Antibody Fv designs against an Actinomycetes metallopeptidase family protein

The site on this target, a metallopeptidase family protein from Actinomycetes, posed a problem of mixed chemistry. Its largely helical surface set acidic and amide side chains close to phenylalanines and leucines. A binder had to cover nonpolar surface without stranding the neighboring polar groups away from water or a hydrogen-bond partner.

Target sequence: MVDVSPERFDALVDEAIDRIPTQFLDQLDQVIIQVHPYNLDEPTLLGLYEGIPLTERSNNHWGPPDQISLYRDMLCRISRTEEELVEQIRVTLLHEIGHYFGLEEEDLDRLGYG

Starting Fv: VH: QVQLVQSGAEVKKPGASVKVSCKASGYTSLFYALNWMRQAPGQGLEWMGWILVFVGRTKYADKFQGRVTFTLDTSISTAYMELSRLRSDDTAVYYCARDDLDLQATDYWGQGTLVTVSS VL: DVVMTQSPLSLPVTLGQPASISCRSSQSLDRSSGNSGLHWYLQKPGQSPQLLIYKGSNRFSGVPDRFSGSGSGTDFTLKISRVEAEDVGVYYCMQNLKSPFTFGQGTKLEIK

HC and LC mark the binder's heavy and light chains, each numbered sequentially rather than by an antibody scheme. The parent means the best design at the time. All structures and binding effects were computed, not measured, and may be mistaken.

1. The first design combined HC L52P, HC R57K and LC S33D. In the parent, HC Leu52 lay against target Gln23 and Phe24, and HC Arg57 against target Leu54. LC Ser33 touched target Glu15 and Asp18, hydrogen-bonding to the latter through its backbone. Relative to the parent, this design was predicted to bind far worse. It could not be placed reliably on the target. Proline may have distorted CDR-H2, or the aspartate may have been repelled by the target's acids, but the effects could not be separated.

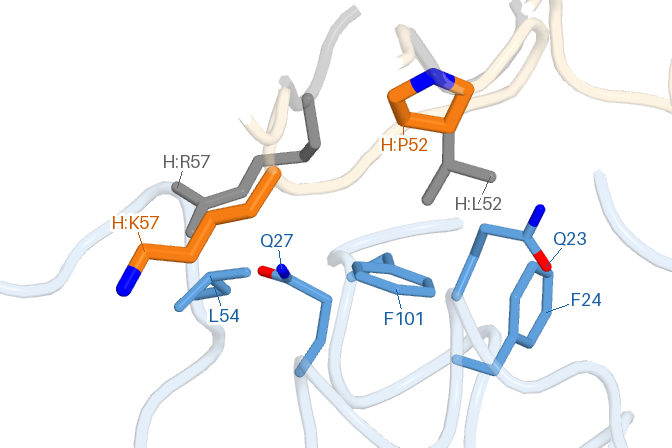
HC R57K and L52P laid onto the parent's pose near target Gln23, Phe24 and Leu54, with old side chains gray, new ones orange and target residues blue. These views use one predicted model apiece and draw its polar contacts as dashes; the text goes by what most predictions agree on, which may be fewer bonds.

2. HC Q104D replaced a CDR-H3 glutamine that hydrogen-bonded to the backbone of target Asp18 and Ile20 and leaned on Arg19. In our computational screen, it was predicted to leave binding about unchanged. The aspartate touched target Pro21 instead. LC Ser32 and Ser33 lost hydrogen bonds to target Asp14 and Asp18, respectively, while the LC Leu97 backbone bonded to target Thr22. Gains and losses may have cancelled, and the parent was kept.

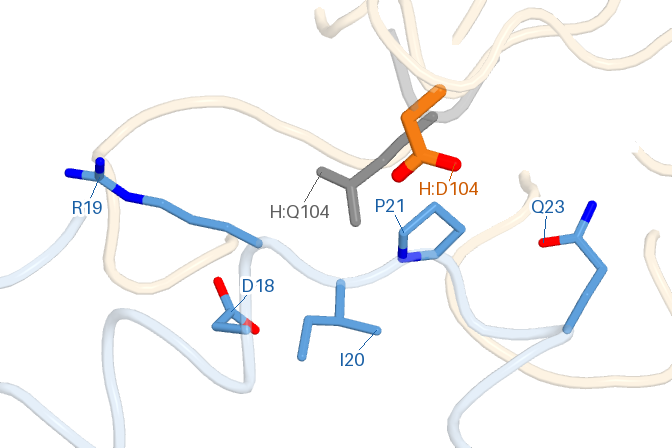
HC Q104D beside target Asp18, Arg19, Ile20 and Pro21.

3. LC L97F enlarged a CDR-L3 leucine that only grazed target Thr22. With this mutation, the modelled association seemed to hold. LC Phe97 hydrogen-bonded to target Thr22 through its backbone, which required no aromatic ring. Meanwhile, HC Gln104 and LC Ser32 lost their bonds to the target backbone, perhaps offsetting any benefit. The mutation was not adopted.

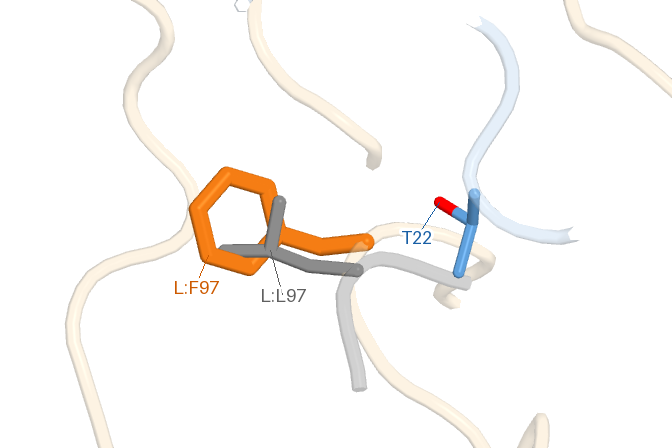
LC L97F beside target Thr22.

4. HC A33Q put a longer, polar side chain in place of a CDR-H1 alanine that sat against target Gln23. The variant gave a large predicted affinity loss and was dropped. No dependable binding geometry emerged. The likely reason was that glutamine needed more room than this position offered.

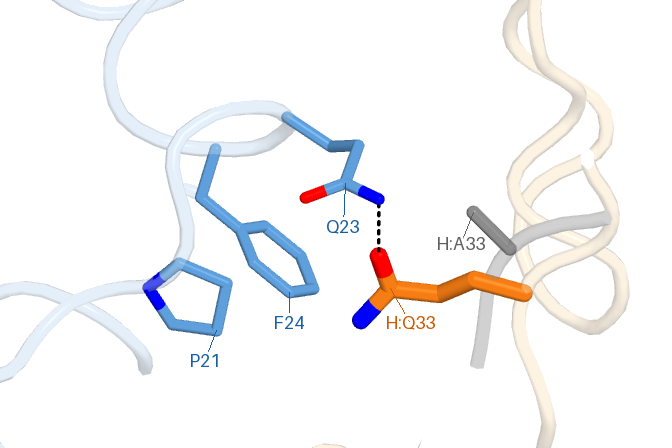
HC A33Q with target Pro21, Gln23 and Phe24.

5. HC Q104L removed the amide that bonded to the backbone of target Asp18 and Ile20. The prediction was that, if this mutation were made, binding would be essentially untouched. Leucine rested on target Arg19 and Pro21. LC Leu97 gained a backbone bond to target Thr22 and LC Phe101 reached target Gln23, while LC Ser32 lost its bond to target Asp14. Nonpolar contact apparently could stand in for the glutamine's hydrogen bonds. The parent stayed.

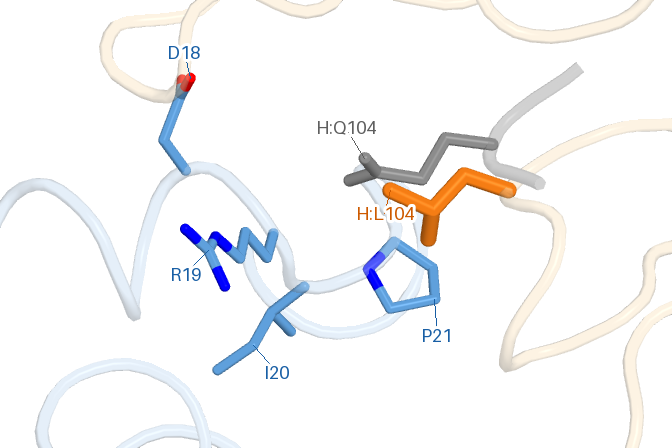
HC Q104L with target Asp18, Arg19, Ile20 and Pro21.

6. HC W50R replaced the CDR-H2 tryptophan that lay across target Gln23 and Gln27. Relative to the parent, the design was expected to bind far worse, and it was discarded. It had no well-defined position on the target. A flexible, charged arginine probably could not reproduce the broad, flat surface that the indole offered those glutamines.

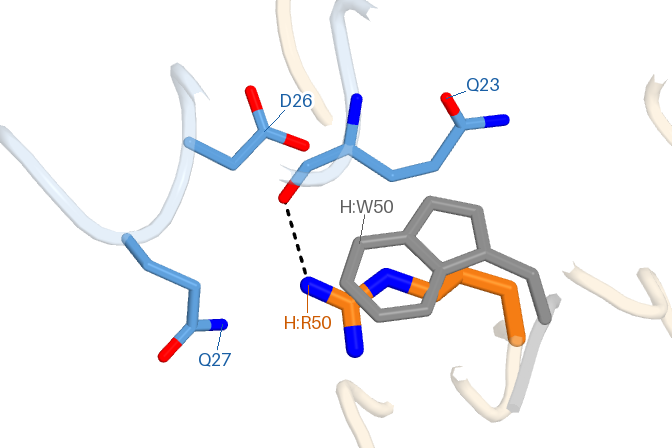
HC W50R with target Gln23, Asp26 and Gln27.

7. HC L52R was paired with LC S32H. HC Leu52 had contacted target Gln23 and Phe24, while LC Ser32 in CDR-L1 had hydrogen-bonded to target Asp18 and the backbone of Asp14. The pair was predicted to weaken binding greatly and was not kept. There was no trustworthy complex to inspect. A charge beside target Phe24 could have been costly, as could a bulky ring among the serine's hydrogen bonds.

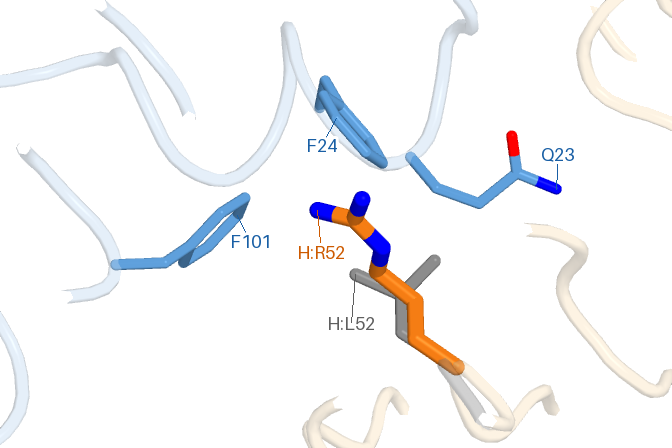
HC L52R laid onto the parent's pose near target Gln23, Phe24 and Phe101.

8. This design carried HC L101D, HC Q104Y and LC S32H. HC Leu101 in CDR-H3 had covered target Pro21 and Phe24, and the other two residues had supplied hydrogen bonds around target Asp18. With these mutations, the modelled association seemed to deteriorate sharply, so the parent stood. The bound arrangement was uncertain. A carboxylate on a nonpolar patch was a plausible cause, though either new ring may have contributed.

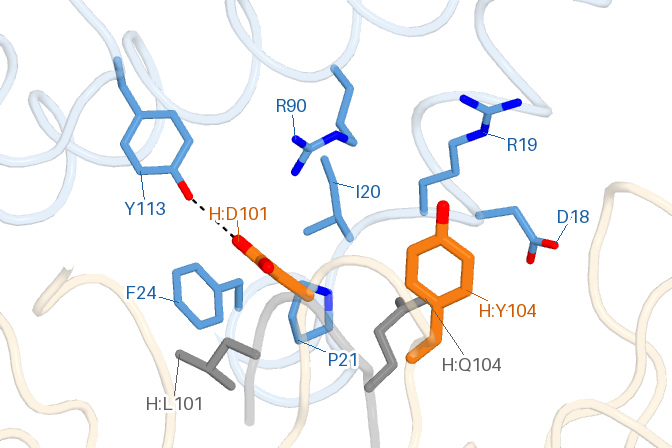
HC Q104Y and L101D with target Asp18, Arg19, Pro21 and Phe24.

9. HC T58P was combined with LC L97F. HC Thr58 in CDR-H2 had no persistent target contact, and LC Leu97 only brushed target Thr22. The variant came out at about parity in predicted affinity and was not adopted. The proline stayed clear of the target and the phenylalanine remained marginal, although HC Leu52 picked up target Phe101. Both mutated side chains were probably too peripheral to matter much here.

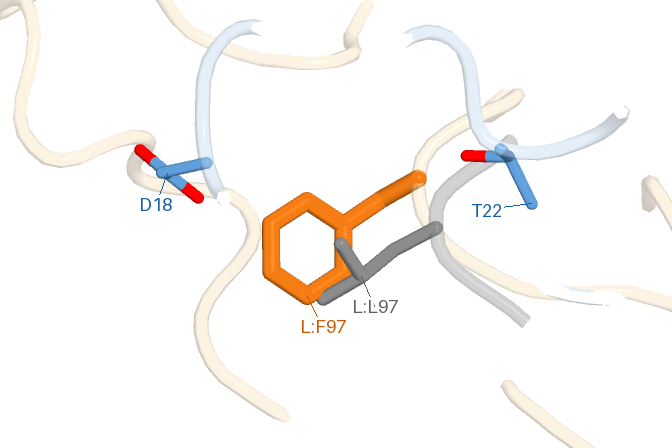
LC L97F with target Asp18 and Thr22.

10. HC L30T changed a CDR-H1 leucine that made no lasting contact with the target. Were it made alone, binding would be expected to stay much the same. Threonine did not engage the target either, which probably explained the result, although LC Ser33 lost its backbone bond to target Asp18. The starting Fv remained the parent.

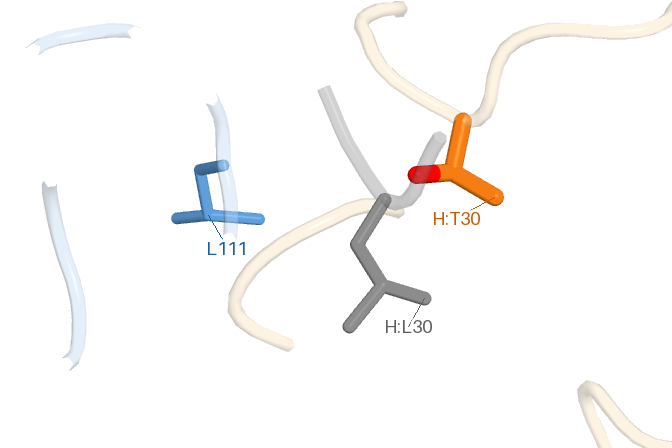
HC L30T near target Leu111.

11. HC R57V came with HC L101M. The arginine had rested on target Leu54, and the leucine on target Pro21 and Phe24. Relative to the parent, the design was predicted to bind better, and both mutations were carried forward. HC Met101 kept the leucine's contacts, reached target Leu94 and bonded through its backbone to target Arg90. HC Val57 only skimmed target Gln27 and Leu54. LC Leu97 gained a backbone bond to target Thr22 and LC Phe101 met target Gln23, while LC Ser32 lost a bond to target Asp18. Methionine's longer reach was a plausible cause, but this design did not isolate it.

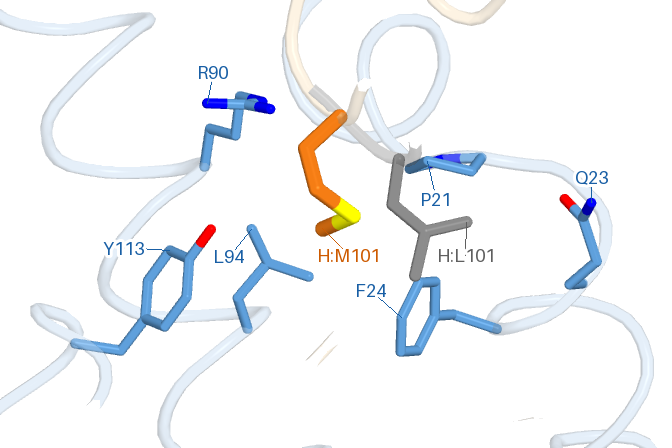
HC L101M with target Pro21, Phe24, Arg90 and Leu94.

12. HC L30T, HC Q104L and LC L97F were made together. In the new parent, HC Leu30 grazed target Leu111, HC Gln104 touched target Arg19 and bonded to the backbone on either side, and the LC Leu97 backbone bonded to target Thr22. The combination was predicted to strengthen binding and became the parent. HC Leu104 spread over target Arg19, Ile20 and Pro21. The other two positions kept their contacts, and HC Leu52 lost touch with target Gln23. Each mutation alone had been about neutral in the starting Fv, so the gain may have depended on their combination or on the changed parent.

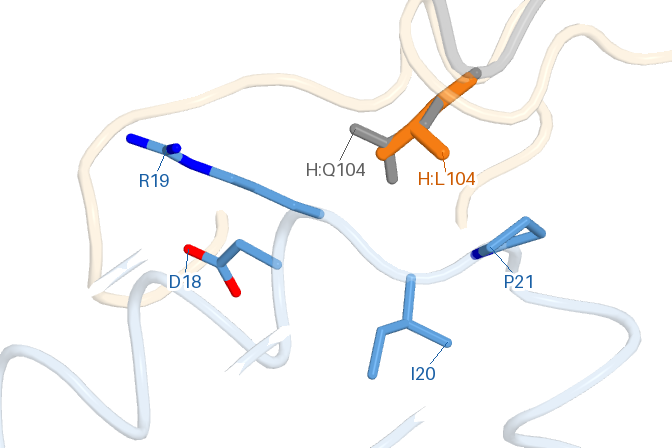
HC Q104L alongside target Asp18, Arg19, Ile20 and Pro21.

13. HC D107L removed a charge from a CDR-H3 position with no stable target contact. With this mutation, the computed association seemed to hold. Leucine also stayed off the target, suggesting that added hydrophobicity offered little where there was nothing to cover. The parent was retained.

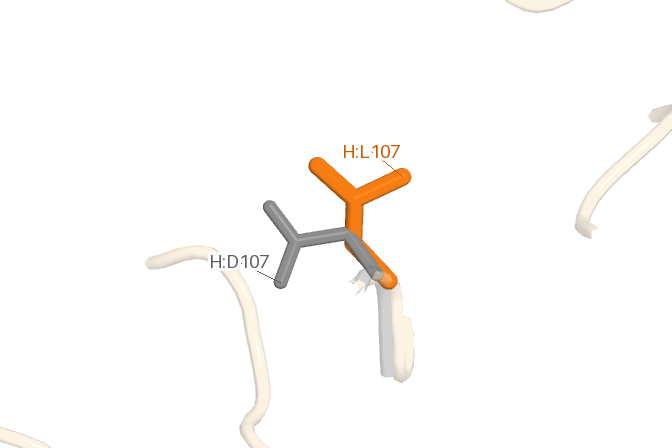
HC D107L, with no target residue close enough to be drawn.

14. HC A33P replaced the alanine next to target Gln23. The variant gave a predicted affinity gain and became the parent. Proline contacted target Pro21 and Phe24 as well as Gln23. HC Phe54 shifted from target Phe24 and Phe101 to target Asp107 and Leu111, HC Val55 gained target Leu103, and HC Phe31 lost target Leu94. The compact ring probably filled a space that alanine left partly empty and that did not suit the longer, polar glutamine. It may also have stiffened CDR-H1.

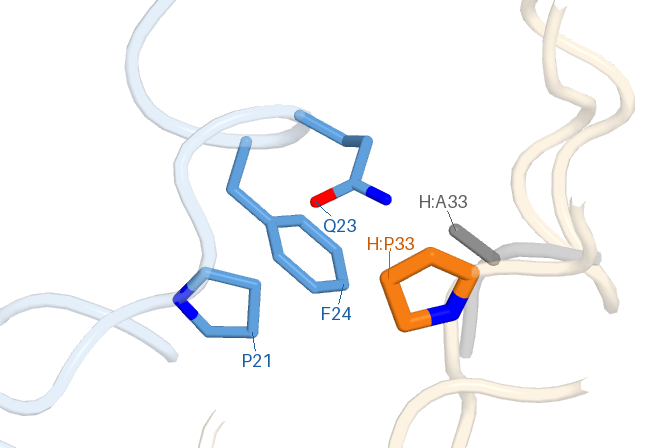
HC A33P with target Pro21, Gln23 and Phe24.

15. HC M101L restored leucine where methionine touched target Pro21, Phe24 and Leu94 and bonded through its backbone to Arg90. The prediction was that binding would be compromised, so methionine stayed. Leucine kept the backbone bond and the contacts with target Pro21 and Phe24 but missed Leu94, and HC Pro33 lost target Pro21. This single reversion supported the inference that methionine helped through its reach.

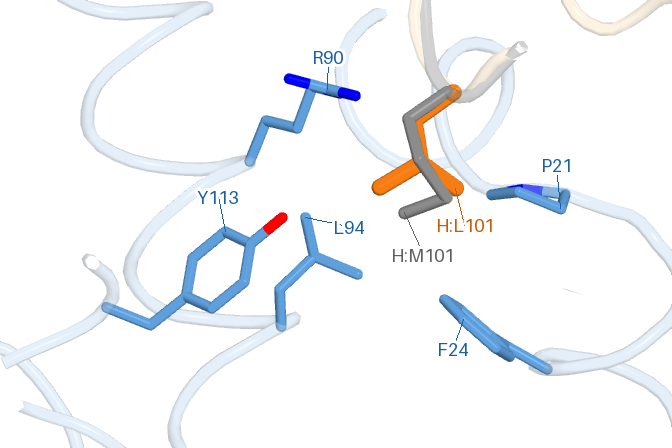
HC M101L with target Pro21, Phe24, Arg90 and Leu94.

The best overall was design 14, carrying HC L30T, A33P, R57V, L101M and Q104L with LC L97F. It was predicted to bind far better than the starting Fv, and its interface was modelled with confidence.

Final Fv: VH: QVQLVQSGAEVKKPGASVKVSCKASGYTSTFYPLNWMRQAPGQGLEWMGWILVFVGVTKYADKFQGRVTFTLDTSISTAYMELSRLRSDDTAVYYCARDDMDLLATDYWGQGTLVTVSS VL: DVVMTQSPLSLPVTLGQPASISCRSSQSLDRSSGNSGLHWYLQKPGQSPQLLIYKGSNRFSGVPDRFSGSGSGTDFTLKISRVEAEDVGVYYCMQNFKSPFTFGQGTKLEIK

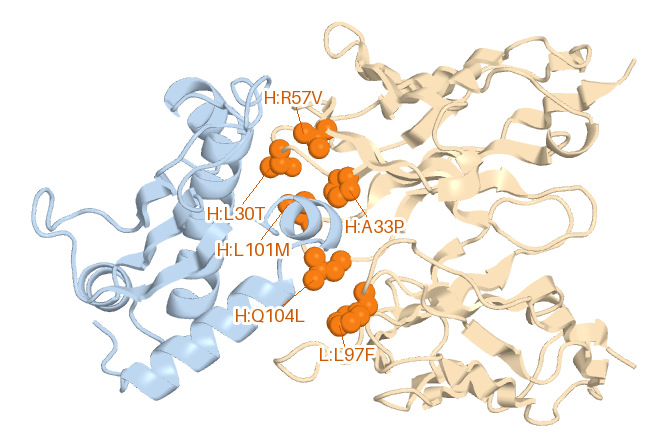
The whole final complex, with the target pale blue, the binder pale orange and side chains that differ from the start as orange spheres.

The predictions favored close nonpolar cover of target Pro21, Gln23 and Phe24. That meant a compact proline at HC 33, a methionine at HC 101 long enough to reach target Leu94, and the broad ring of HC Trp50 over target Gln23 and Gln27. HC Leu52 adjoined these, and HC Phe31, Phe54, Val55 and Val57 together extended the cover across target Phe101, Leu103 and Leu111. HC 104 was more permissive, accepting glutamine, aspartate or leucine, with leucine in the best combination.

The favored design met the polar groups with matching partners. HC Asp99 hydrogen-bonded to target Gln23, and HC Asp102 formed a salt bridge with target Arg90. Small hydroxyl side chains served the acids, with LC Ser32 and Ser33 on target Asp18 and LC Ser99 on target Asp26, while the backbone of LC Asn96 and Phe97 held target Thr22.

The predictions disfavored glutamine at HC 33, arginine at HC 50 and a return to leucine at HC 101. Charge at HC 52 or 101, proline at HC 52, tyrosine at HC 104, histidine at LC 32 and aspartate at LC 33 also looked risky, though each was tested only alongside other mutations.